Side-chain replacements in a minibinder against an EthD domain protein

The starting design is an 82-residue minibinder that rests an N-terminal loop and two helices against an EthD domain-containing protein from Shimazuella alba.

Target sequence: MIKSVIIYKNVENSDAFKQFYLHEILPRVKNITGIIGINITNILQQIREDVIPSIRGVQFIIELYFESEQTMNEVAHTFECQELMTIMKNEAPGEVTSLLGRQNTYTNSRQKFLYAPRWDNE

Starting design: SSLSALFLLFALGGEASNEEVVAFVKEQIAEAKELVRENKDEYKERVVKFLERLVKILEGSPKNYEEAIKLLREAIEEVKKM

Predicted structure:
């Protein structure tokens, strides 16, 4: 799974950003075929002894999900996606940057047996 | 070197060459005009705003993209007349 990671820092008005997300970002994402998911993370706490100054002040992380790199490239060339990207870069409060990533998910499931996991876990 | 549309929009802050940005802008203008021709009521205002956002993004860059900005401003006036 491929994701675009959009990072916002030094957002002066956190509540205005949340309204921007709900009003301008989320409805547009729902109408873009090929974006299979969206996440937003609100950073609750800064690490005081952070040795990586460039992440200081990060407040929101938006993640857009795509099935494959090919799908992402196809969606990225659509007007609707480019319109959204210009809105996210130009109209959001704060500083913005973006990363592209491949996601590999590991799930630790305890469900291996139908009857009693304790008996098999030994 | 060709950048994906997502990378180019976020790289316009100075990582893209003038030639790459000009090529990108020409492509966006051509596609945008085609959308307006196909459905003016749906796209004309949206396209004008989109092109204006691109101008603002390039104007905010520490790098000089004057050629691309000129193309965008000319396209905005052309679309307004469509």
């Amino acid at each position: 799974m491929i994701k675009s990671v959009i990072i916002y820092k030094n957002v002066e008005n956190s509540d205005a950003f949340k309204q921007f997300y709900l009003h301008e970002i989320l409805p547009r994402v729902k109408n873009i075929t090929g974006i299979i998911g969206i996440n937003i993370t609100n950073i609750l706490q800064q690490i005081r002894e952070d040795v990586i100054p460039s992440i200081r002040g990060v407040q929101f992380i938006i993640e857009l999900y795509f099935e494959s790199e090919q799908t992402m490239n196809e969606v990225a060339h659509t007007f609707e996606c480019q319109e959204l990207m210009t809105i996210m870069k130009n109209e959001a409060p704060g500083e913005v940057t973006s990363l592209l990533g491949r996601q590999n998910t590991y799930t630790n499931s305890r469900q291996k047996f139908l009857y009693a996991p304790r008996w098999d876990n030994e | 070197s060709s950048l994906s549309a997502l990378f180019l929009l976020f790289a316009l802050g100075g990582e893209a060459s003038n030639e790459e940005v000009v090529a990108f802008v020409k492509e966006q203008i051509a596609e945008a005009k085609e959308l307006v021709r196909e459905n003016k009521d749906e796209y004309k205002e949206r396209v004008v705003k989109f092109l204006e956002r691109l101008v603002k993004i390039l104007e905010g860059s520490p790098k000089n993209y004057e050629e691309a900005i000129k193309l965008l401003r000319e396209a905005i006036e052309e679309v307004k007349k469509m």

The binder's loop lays A5, L6, F7, L9 and F10 over a largely hydrophobic patch, formed by target helix residues M72, A76, M85 and K89 and target strand residues S98 and L100. Binder L35 in the first helix joins Y43, R46, V47 and F50 in the second to surround target F79. Further along, binder R53, L54 and I57 cover target T86. Binder R46 and R53 form salt bridges with target E83 and E91, respectively.

All structures and effects on binding here come from computation, so they are plausible estimates rather than measurements. Each candidate is compared with the parent sequence, the best design up to that point. Replacements are always in the binder, and target residues are labelled as such.

Candidate 1, F7W/R46H/R53W/I57Y, is predicted to be very harmful. No reliable placement emerges, so its new contacts are unknown. Both salt-bridging arginines are gone, and larger rings replace the side chains on target L100 and T86. Lost charge pairing and crowding are both plausible causes.

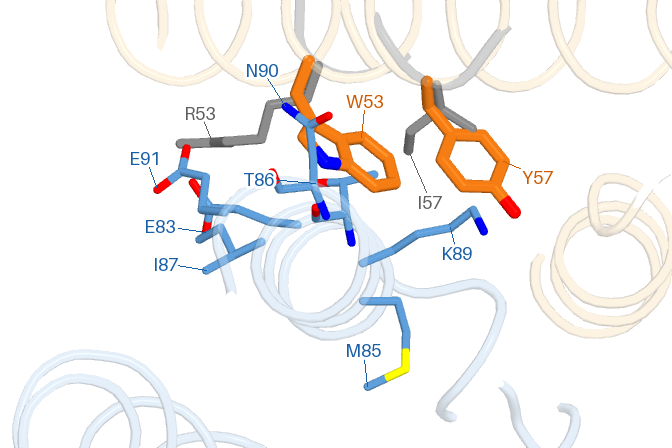
R53W and I57Y laid onto the parent's pose near target T86, I87, N90 and E91, with old side chains gray, new ones orange and target residues blue. Each close-up shows one of several predicted models, with close polar atoms joined by dashes; the text goes by what most predictions agree on, which may be fewer bonds.

Candidate 2 makes R53Y/L54A, and the predicted harm is large, again with no dependable pose. Both original residues touch target T86. Tyrosine cannot supply arginine's charge to target E91, and alanine has little of leucine's reach.

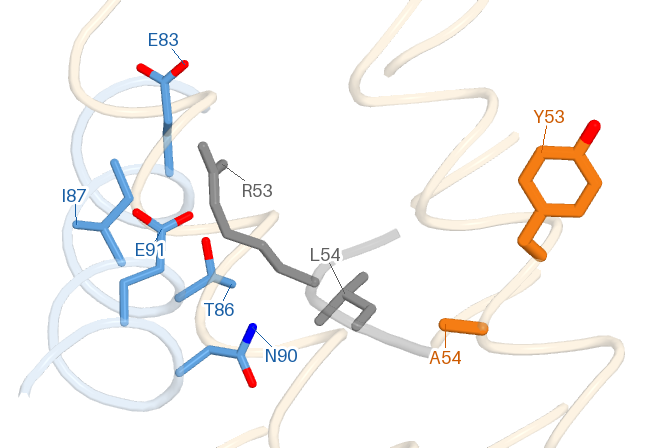
R53Y and L54A laid onto the parent's pose near target T86, I87 and E91.

F7I/R46F/K56S, candidate 3, is also predicted to be very harmful and cannot be placed with confidence. K56 only grazes target N90, so suspicion falls more on F7, which covers target L100, and on R46, whose pairing with target E83 is impossible for phenylalanine.

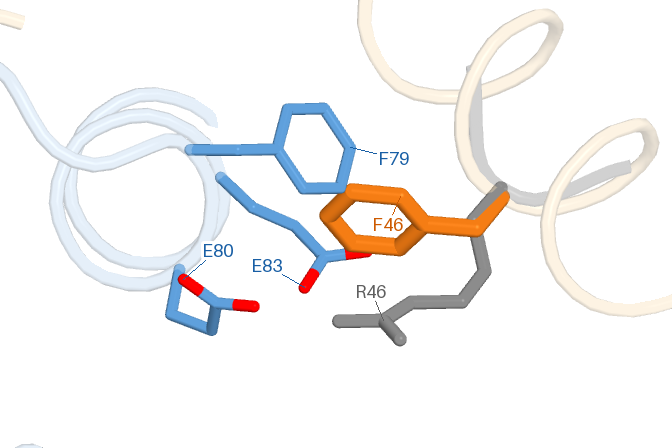
R46F laid onto the parent's pose beside target F79, E80 and E83.

Candidate 4, F7L/G14E/Q28N/P62G, is predicted to be harmless but no improvement, and it is not kept. L7 rests on target L100 as F7 does, suggesting that this contact needs no aromatic ring. N28 turns a glancing contact with target Q82 into a hydrogen bond, while positions 14 and 62 stay off the target.

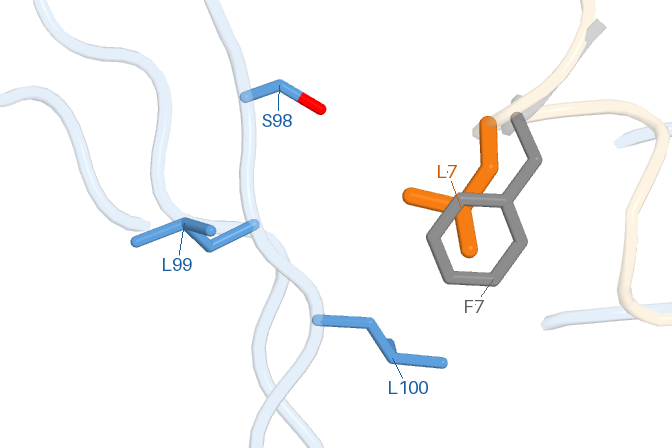
F7L beside target S98, L99 and L100.

For candidate 5, A5L/E31D/L35F/R53D, the prediction is severe harm. The binder shifts, L5 leaves target A76, and binder Y43 loses target F79 and E80, although F35 still reaches that phenylalanine. The short, acidic D53 hydrogen-bonds to target N90 but gives up target I87 and E91. Binder K49 takes over the salt bridge, apparently without making up for the losses.

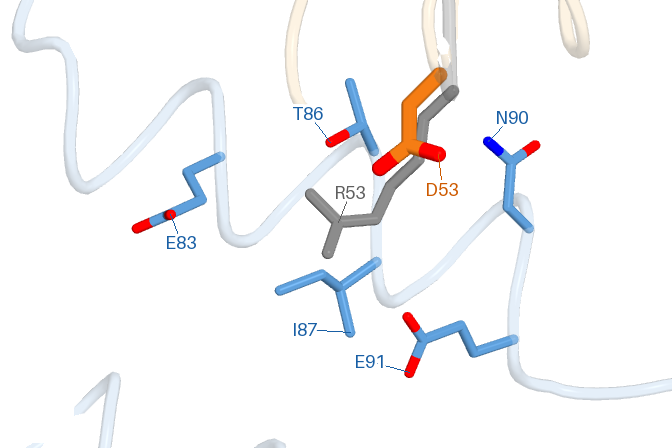
R53D among target T86, I87, N90 and E91.

Candidate 6, F7I/F10H/Y43K/F50R, is predicted to be highly harmful and yields no trustworthy pose. It removes aromatic packing from the loop and from the cluster around target F79 at once. The polar or charged groups at 10, 43 and 50 probably cover these surfaces poorly.

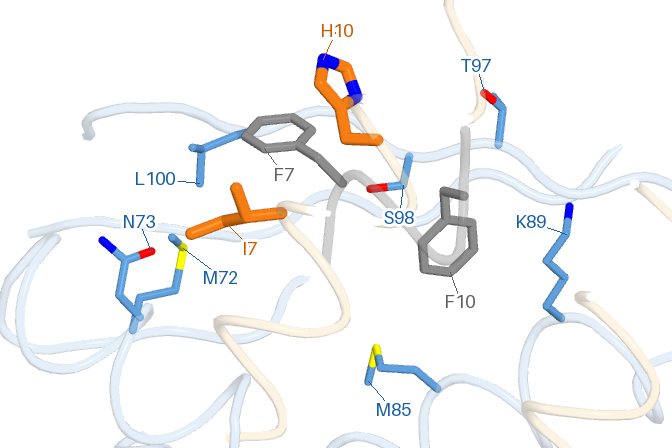
F10H and F7I laid onto the parent's pose near target M85, K89, S98 and L100.

Heavy harm is likewise predicted for candidate 7, F10Y/F24Y/F50N, whose placement is uncertain. F50 spans target F79, Q82, E83 and T86, a stretch that a small amide is unlikely to fill. The hydroxyls added at 10 and 24 cannot be judged separately here.

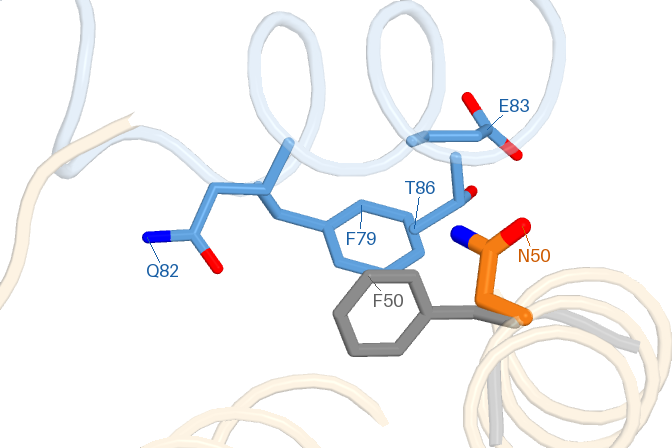
F50N laid onto the parent's pose beside target F79, Q82, E83 and T86.

Candidate 8, F10Y/V47L, looks conservative, yet it is predicted to be very harmful. F10 lies against target M85, K89 and S98, whereas Y10 finds no lasting contact. L47 stays on target F79, but binder L6 loses target A76 and binder Y43 loses its hydrogen bond to target E80. The site around F10 may not accommodate a hydroxyl, though the extra bulk at 47 could contribute.

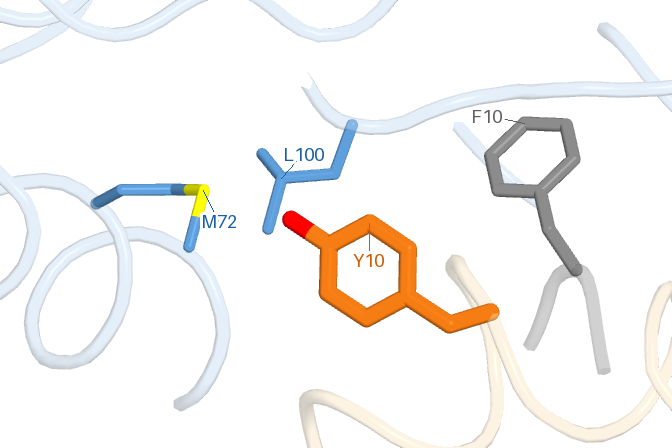
F10Y with the parent laid onto the new pose, near target M72 and L100.

Candidate 9, A5G/F24M/R53E, is predicted to be harmful. G5 and M24 both lose touch with the target, and binder L54 leaves target T86. E53 hydrogen-bonds to target N90 but puts a negative charge near target E91, which now pairs with binder K49. Repulsion and thinner packing are likely costs.

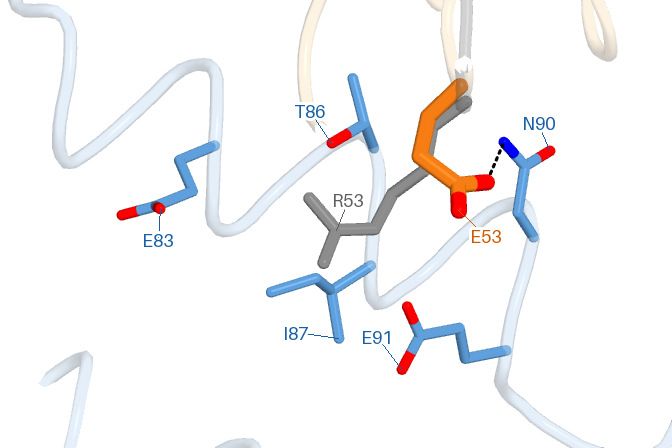
R53E among target T86, I87, N90 and E91.

L6F/F24L/R46K, candidate 10, is expected to do great harm. F6 keeps leucine's partners and adds target S4, so more contact does not guarantee a better design. K46 stays on target F79 but, despite its charge, makes no salt bridge with target E83. L24 loses a faint contact with target Q82, and binder L54 slips off target T86. Either the missing bridge or strain from the larger ring could be responsible.

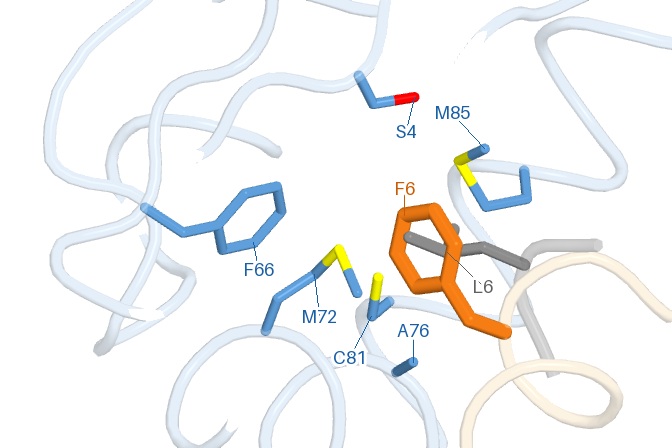
L6F among target S4, F66, M72, A76 and M85.

Candidate 11, L6Q/F24E/R53H/K56L, is predicted to be very harmful, with no credible arrangement of the complex. Glutamine brings a polar amide to the hydrophobic site that L6 fills between target M72, A76 and M85. Histidine also lacks the length and dependable charge that R53 offers target E91.

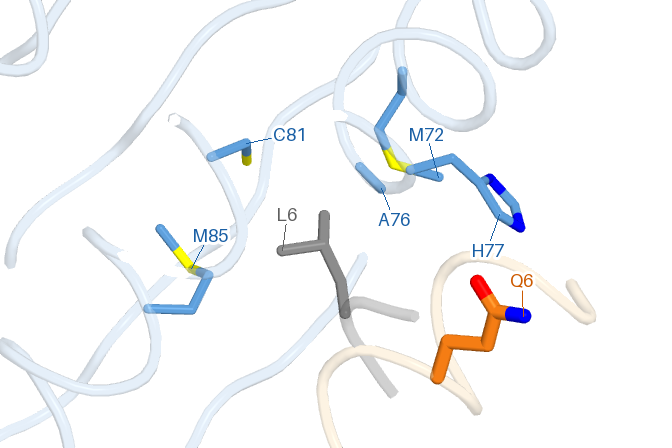
L6Q laid onto the parent's pose near target M72, A76 and M85.

With F10Q/Q28K/R53K, candidate 12 is predicted to suffer severe harm. K53 preserves the salt bridge to target E91, and K28 gains a hydrogen bond to target Q82. Q10, however, merely brushes target S98, and binder L6 loses target A76. Since the helix contacts survive, the loss of loop packing is the likelier explanation.

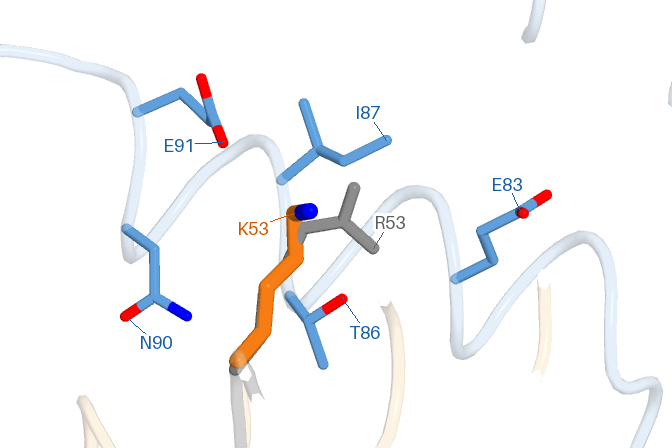
R53K among target T86, I87, N90 and E91.

Candidate 13, A5V/F7I/L9Y/R53M, is predicted to be harmful. V5 adds target H77, and Y9 gains packing and backbone hydrogen bonds at target Q82 and T86. Against that, I7 leaves target L100, and M53 keeps target T86 and I87 but cannot form a salt bridge. Isoleucine, branched close to the backbone, may be the wrong shape for position 7.

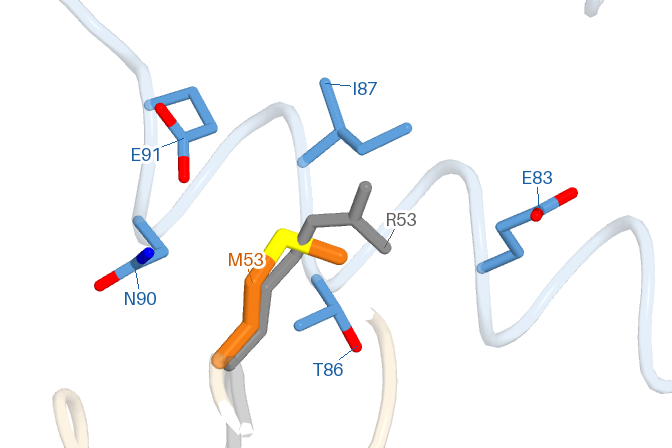
R53M among target T86, I87, N90 and E91.

Candidate 14, A5P/E31Q/A32S, is predicted to be helpful and becomes the parent sequence. E31 scarcely touches target H77, while the neutral Q31 hydrogen-bonds to its backbone. An amide can donate a bond to a backbone carbonyl, which a carboxylate cannot. P5 gives up the contact with target A76, and S32 has no stable partner. Proline might stiffen the loop, but no single replacement can be credited.

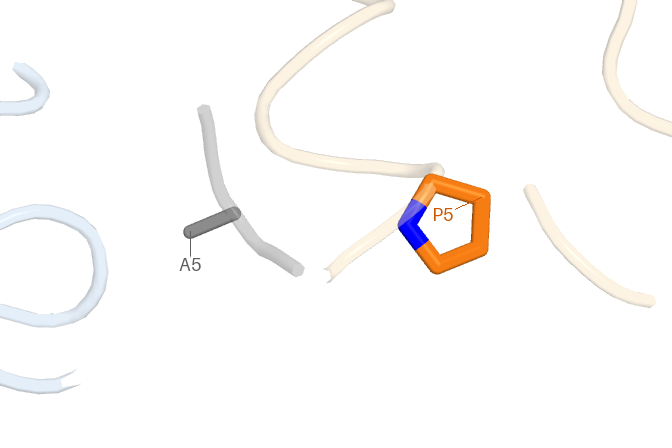
A5P with the parent laid onto the new pose, with no target residue close enough to be drawn.

Candidate 15, F7L/Q28N/S61A, is predicted to be harmless, with no gain, and is set aside. In the new parent, F7 lies on target A76 and M85. L7 moves to target L100, and binder F10 adds target V96. These gains may be offset as N28 loses the hydrogen bond that Q28 now makes to target Q82 and binder R53 leaves target N90. Position 61 remains outside the interface.

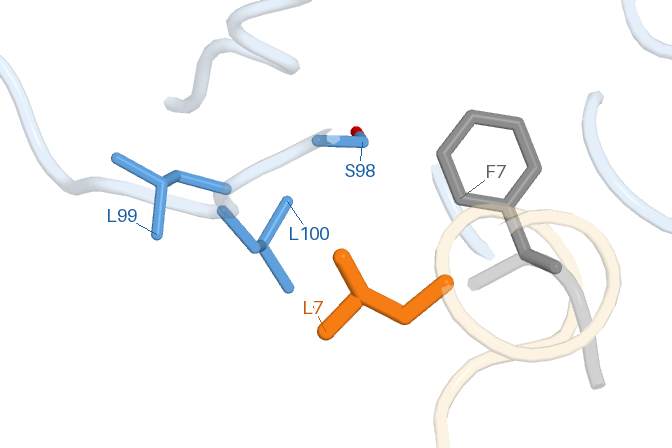
F7L with the parent laid onto the new pose, near target S98, L99 and L100.

F7L/K63G, candidate 16, is predicted to be helpful, and both replacements pass into the parent sequence. Again L7 moves to target L100 and binder F10 reaches target V96, this time with Q28 retained. Position 63 has no lasting target contact before or after. F7L also appears in two candidates with no net change, so the contacts cannot settle whether the gain comes from leucine or from an indirect effect of glycine.

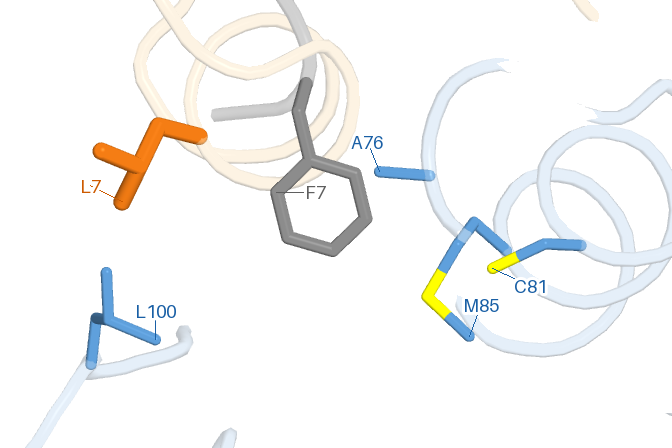
F7L near target A76, C81, M85 and L100.

The prediction for candidate 17, P5A/F10Q/S32G, is harmful. In this parent, F10 touches target I6, M85, K89, V96 and S98. Q10 retains only the serine, to which it hydrogen-bonds, probably a poor exchange for broad hydrophobic packing. P5 by now lies on target A76, H77 and Q82, and A5 loses the last of these. G32 drops a faint contact with target F79, and binder L6 and R53 each lose a partner.

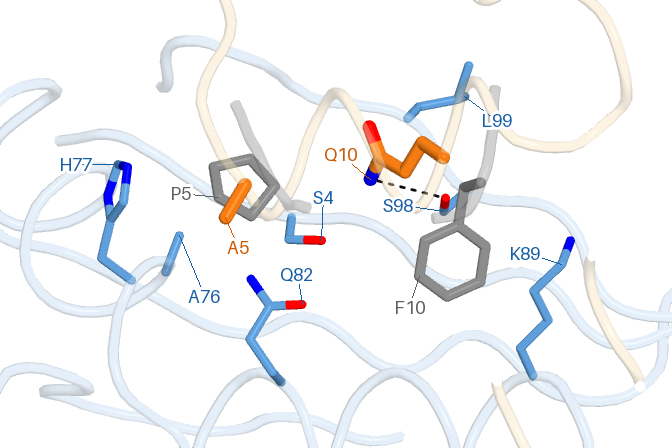
F10Q and P5A near target A76, H77, Q82, K89 and S98.

Candidate 18, S4H/S17T/F24Y/E42K, is predicted to be helpful and takes over as the parent sequence. Where S4 hardly reaches the target, H4 packs against target M72 and L100 and hydrogen-bonds to target N73. Y24 turns a marginal contact with target Q82 into packing and a hydrogen bond. T17 and K42 stay clear of the target. Binder P5, L6 and L7 gain contacts, while F10 loses target M85 and Q28 and Y43 lose hydrogen bonds. The rings at 4 and 24, able both to pack and to bond, are the likeliest contributors. F24Y was also in candidate 7, which suggests that the harm there arose at 10 or 50.

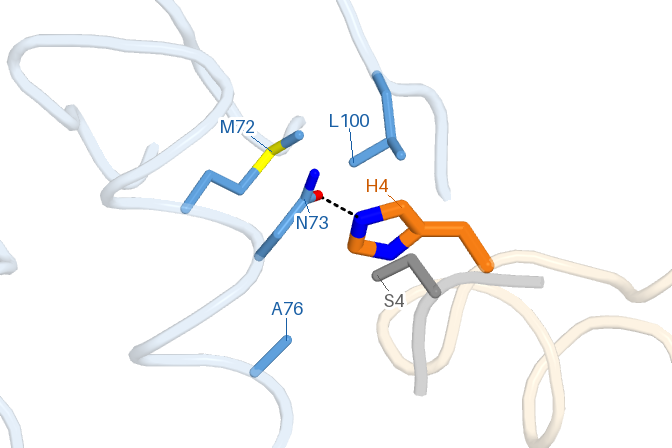
S4H beside target M72, N73, A76 and L100.

Candidate 19, L9I/Q31L/F50Y, is predicted to be harmful and is not kept. I9 adds target K89, binder F10 regains target M85, and Y50 keeps all of phenylalanine's partners. L31 still touches target F79 but cannot hydrogen-bond to the backbone of target H77. That is the most visible loss, though the hydroxyl at 50 or the branching at 9 may also cost something.

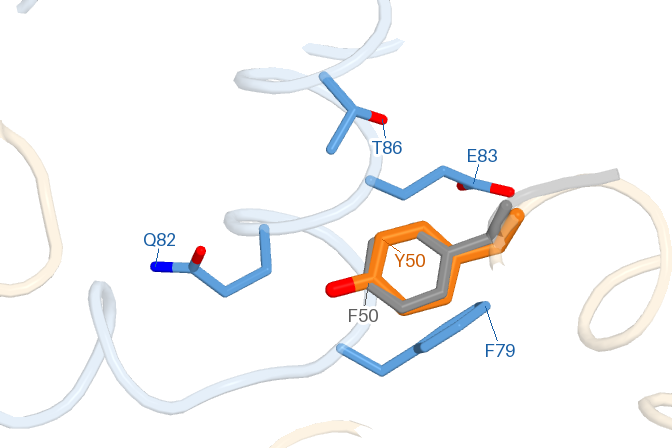
F50Y beside target F79, Q82, E83 and T86.

The best design overall is candidate 18, predicted to be far better than the start and to have a confidently modelled interface. It carries S4H/A5P/F7L/S17T/F24Y/E31Q/A32S/E42K/K63G.

Final design: SSLHPLLLLFALGGEATNEEVVAYVKEQIAQSKELVRENKDKYKERVVKFLERLVKILEGSPGNYEEAIKLLREAIEEVKKM

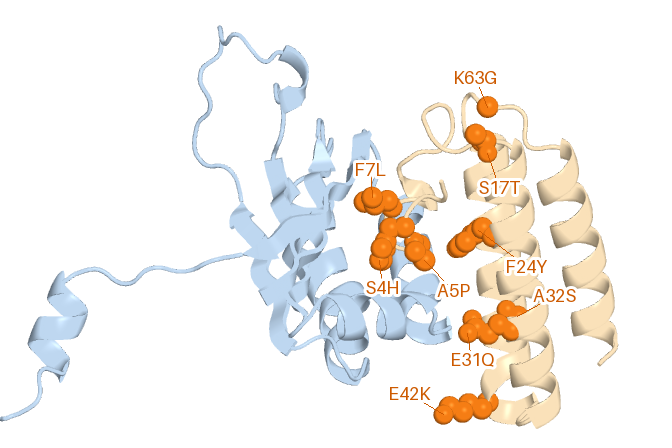
The final complex, with the target pale blue, the binder pale orange and the side chains that differ from the start as orange spheres.

The predictions favor a binder whose loop covers the target's hydrophobic patch, with L6 among target F66, M72, A76, M85 and L100, L7 along target S98 to L100, L9 on target M85 and T86, and F10 against target K89 and V96 to S98. On the helices, they favor L35, Y43, V47 and F50 around target F79, and L54 and I57 on target T86. Arginine is the preferred residue at 46, where it pairs with target E83, and at 53. In the final model R53 hydrogen-bonds to target T86 and packs against target I87 and N90 without the original salt bridge, so its reach may matter as much as its charge. At the edges, the favored residues combine packing with a hydrogen bond: H4 to target N73, Y24 to target Q82 and Q31 to the backbone of target H77.

The predictions disfavor polar replacements, even tyrosine, at 10 and 50, as well as glutamine or phenylalanine at 6, isoleucine at 7, acids at 53 and the loss of either arginine. Every candidate combines several replacements, so these preferences are inferences, best supported where they recur in different combinations, as at positions 10 and 53.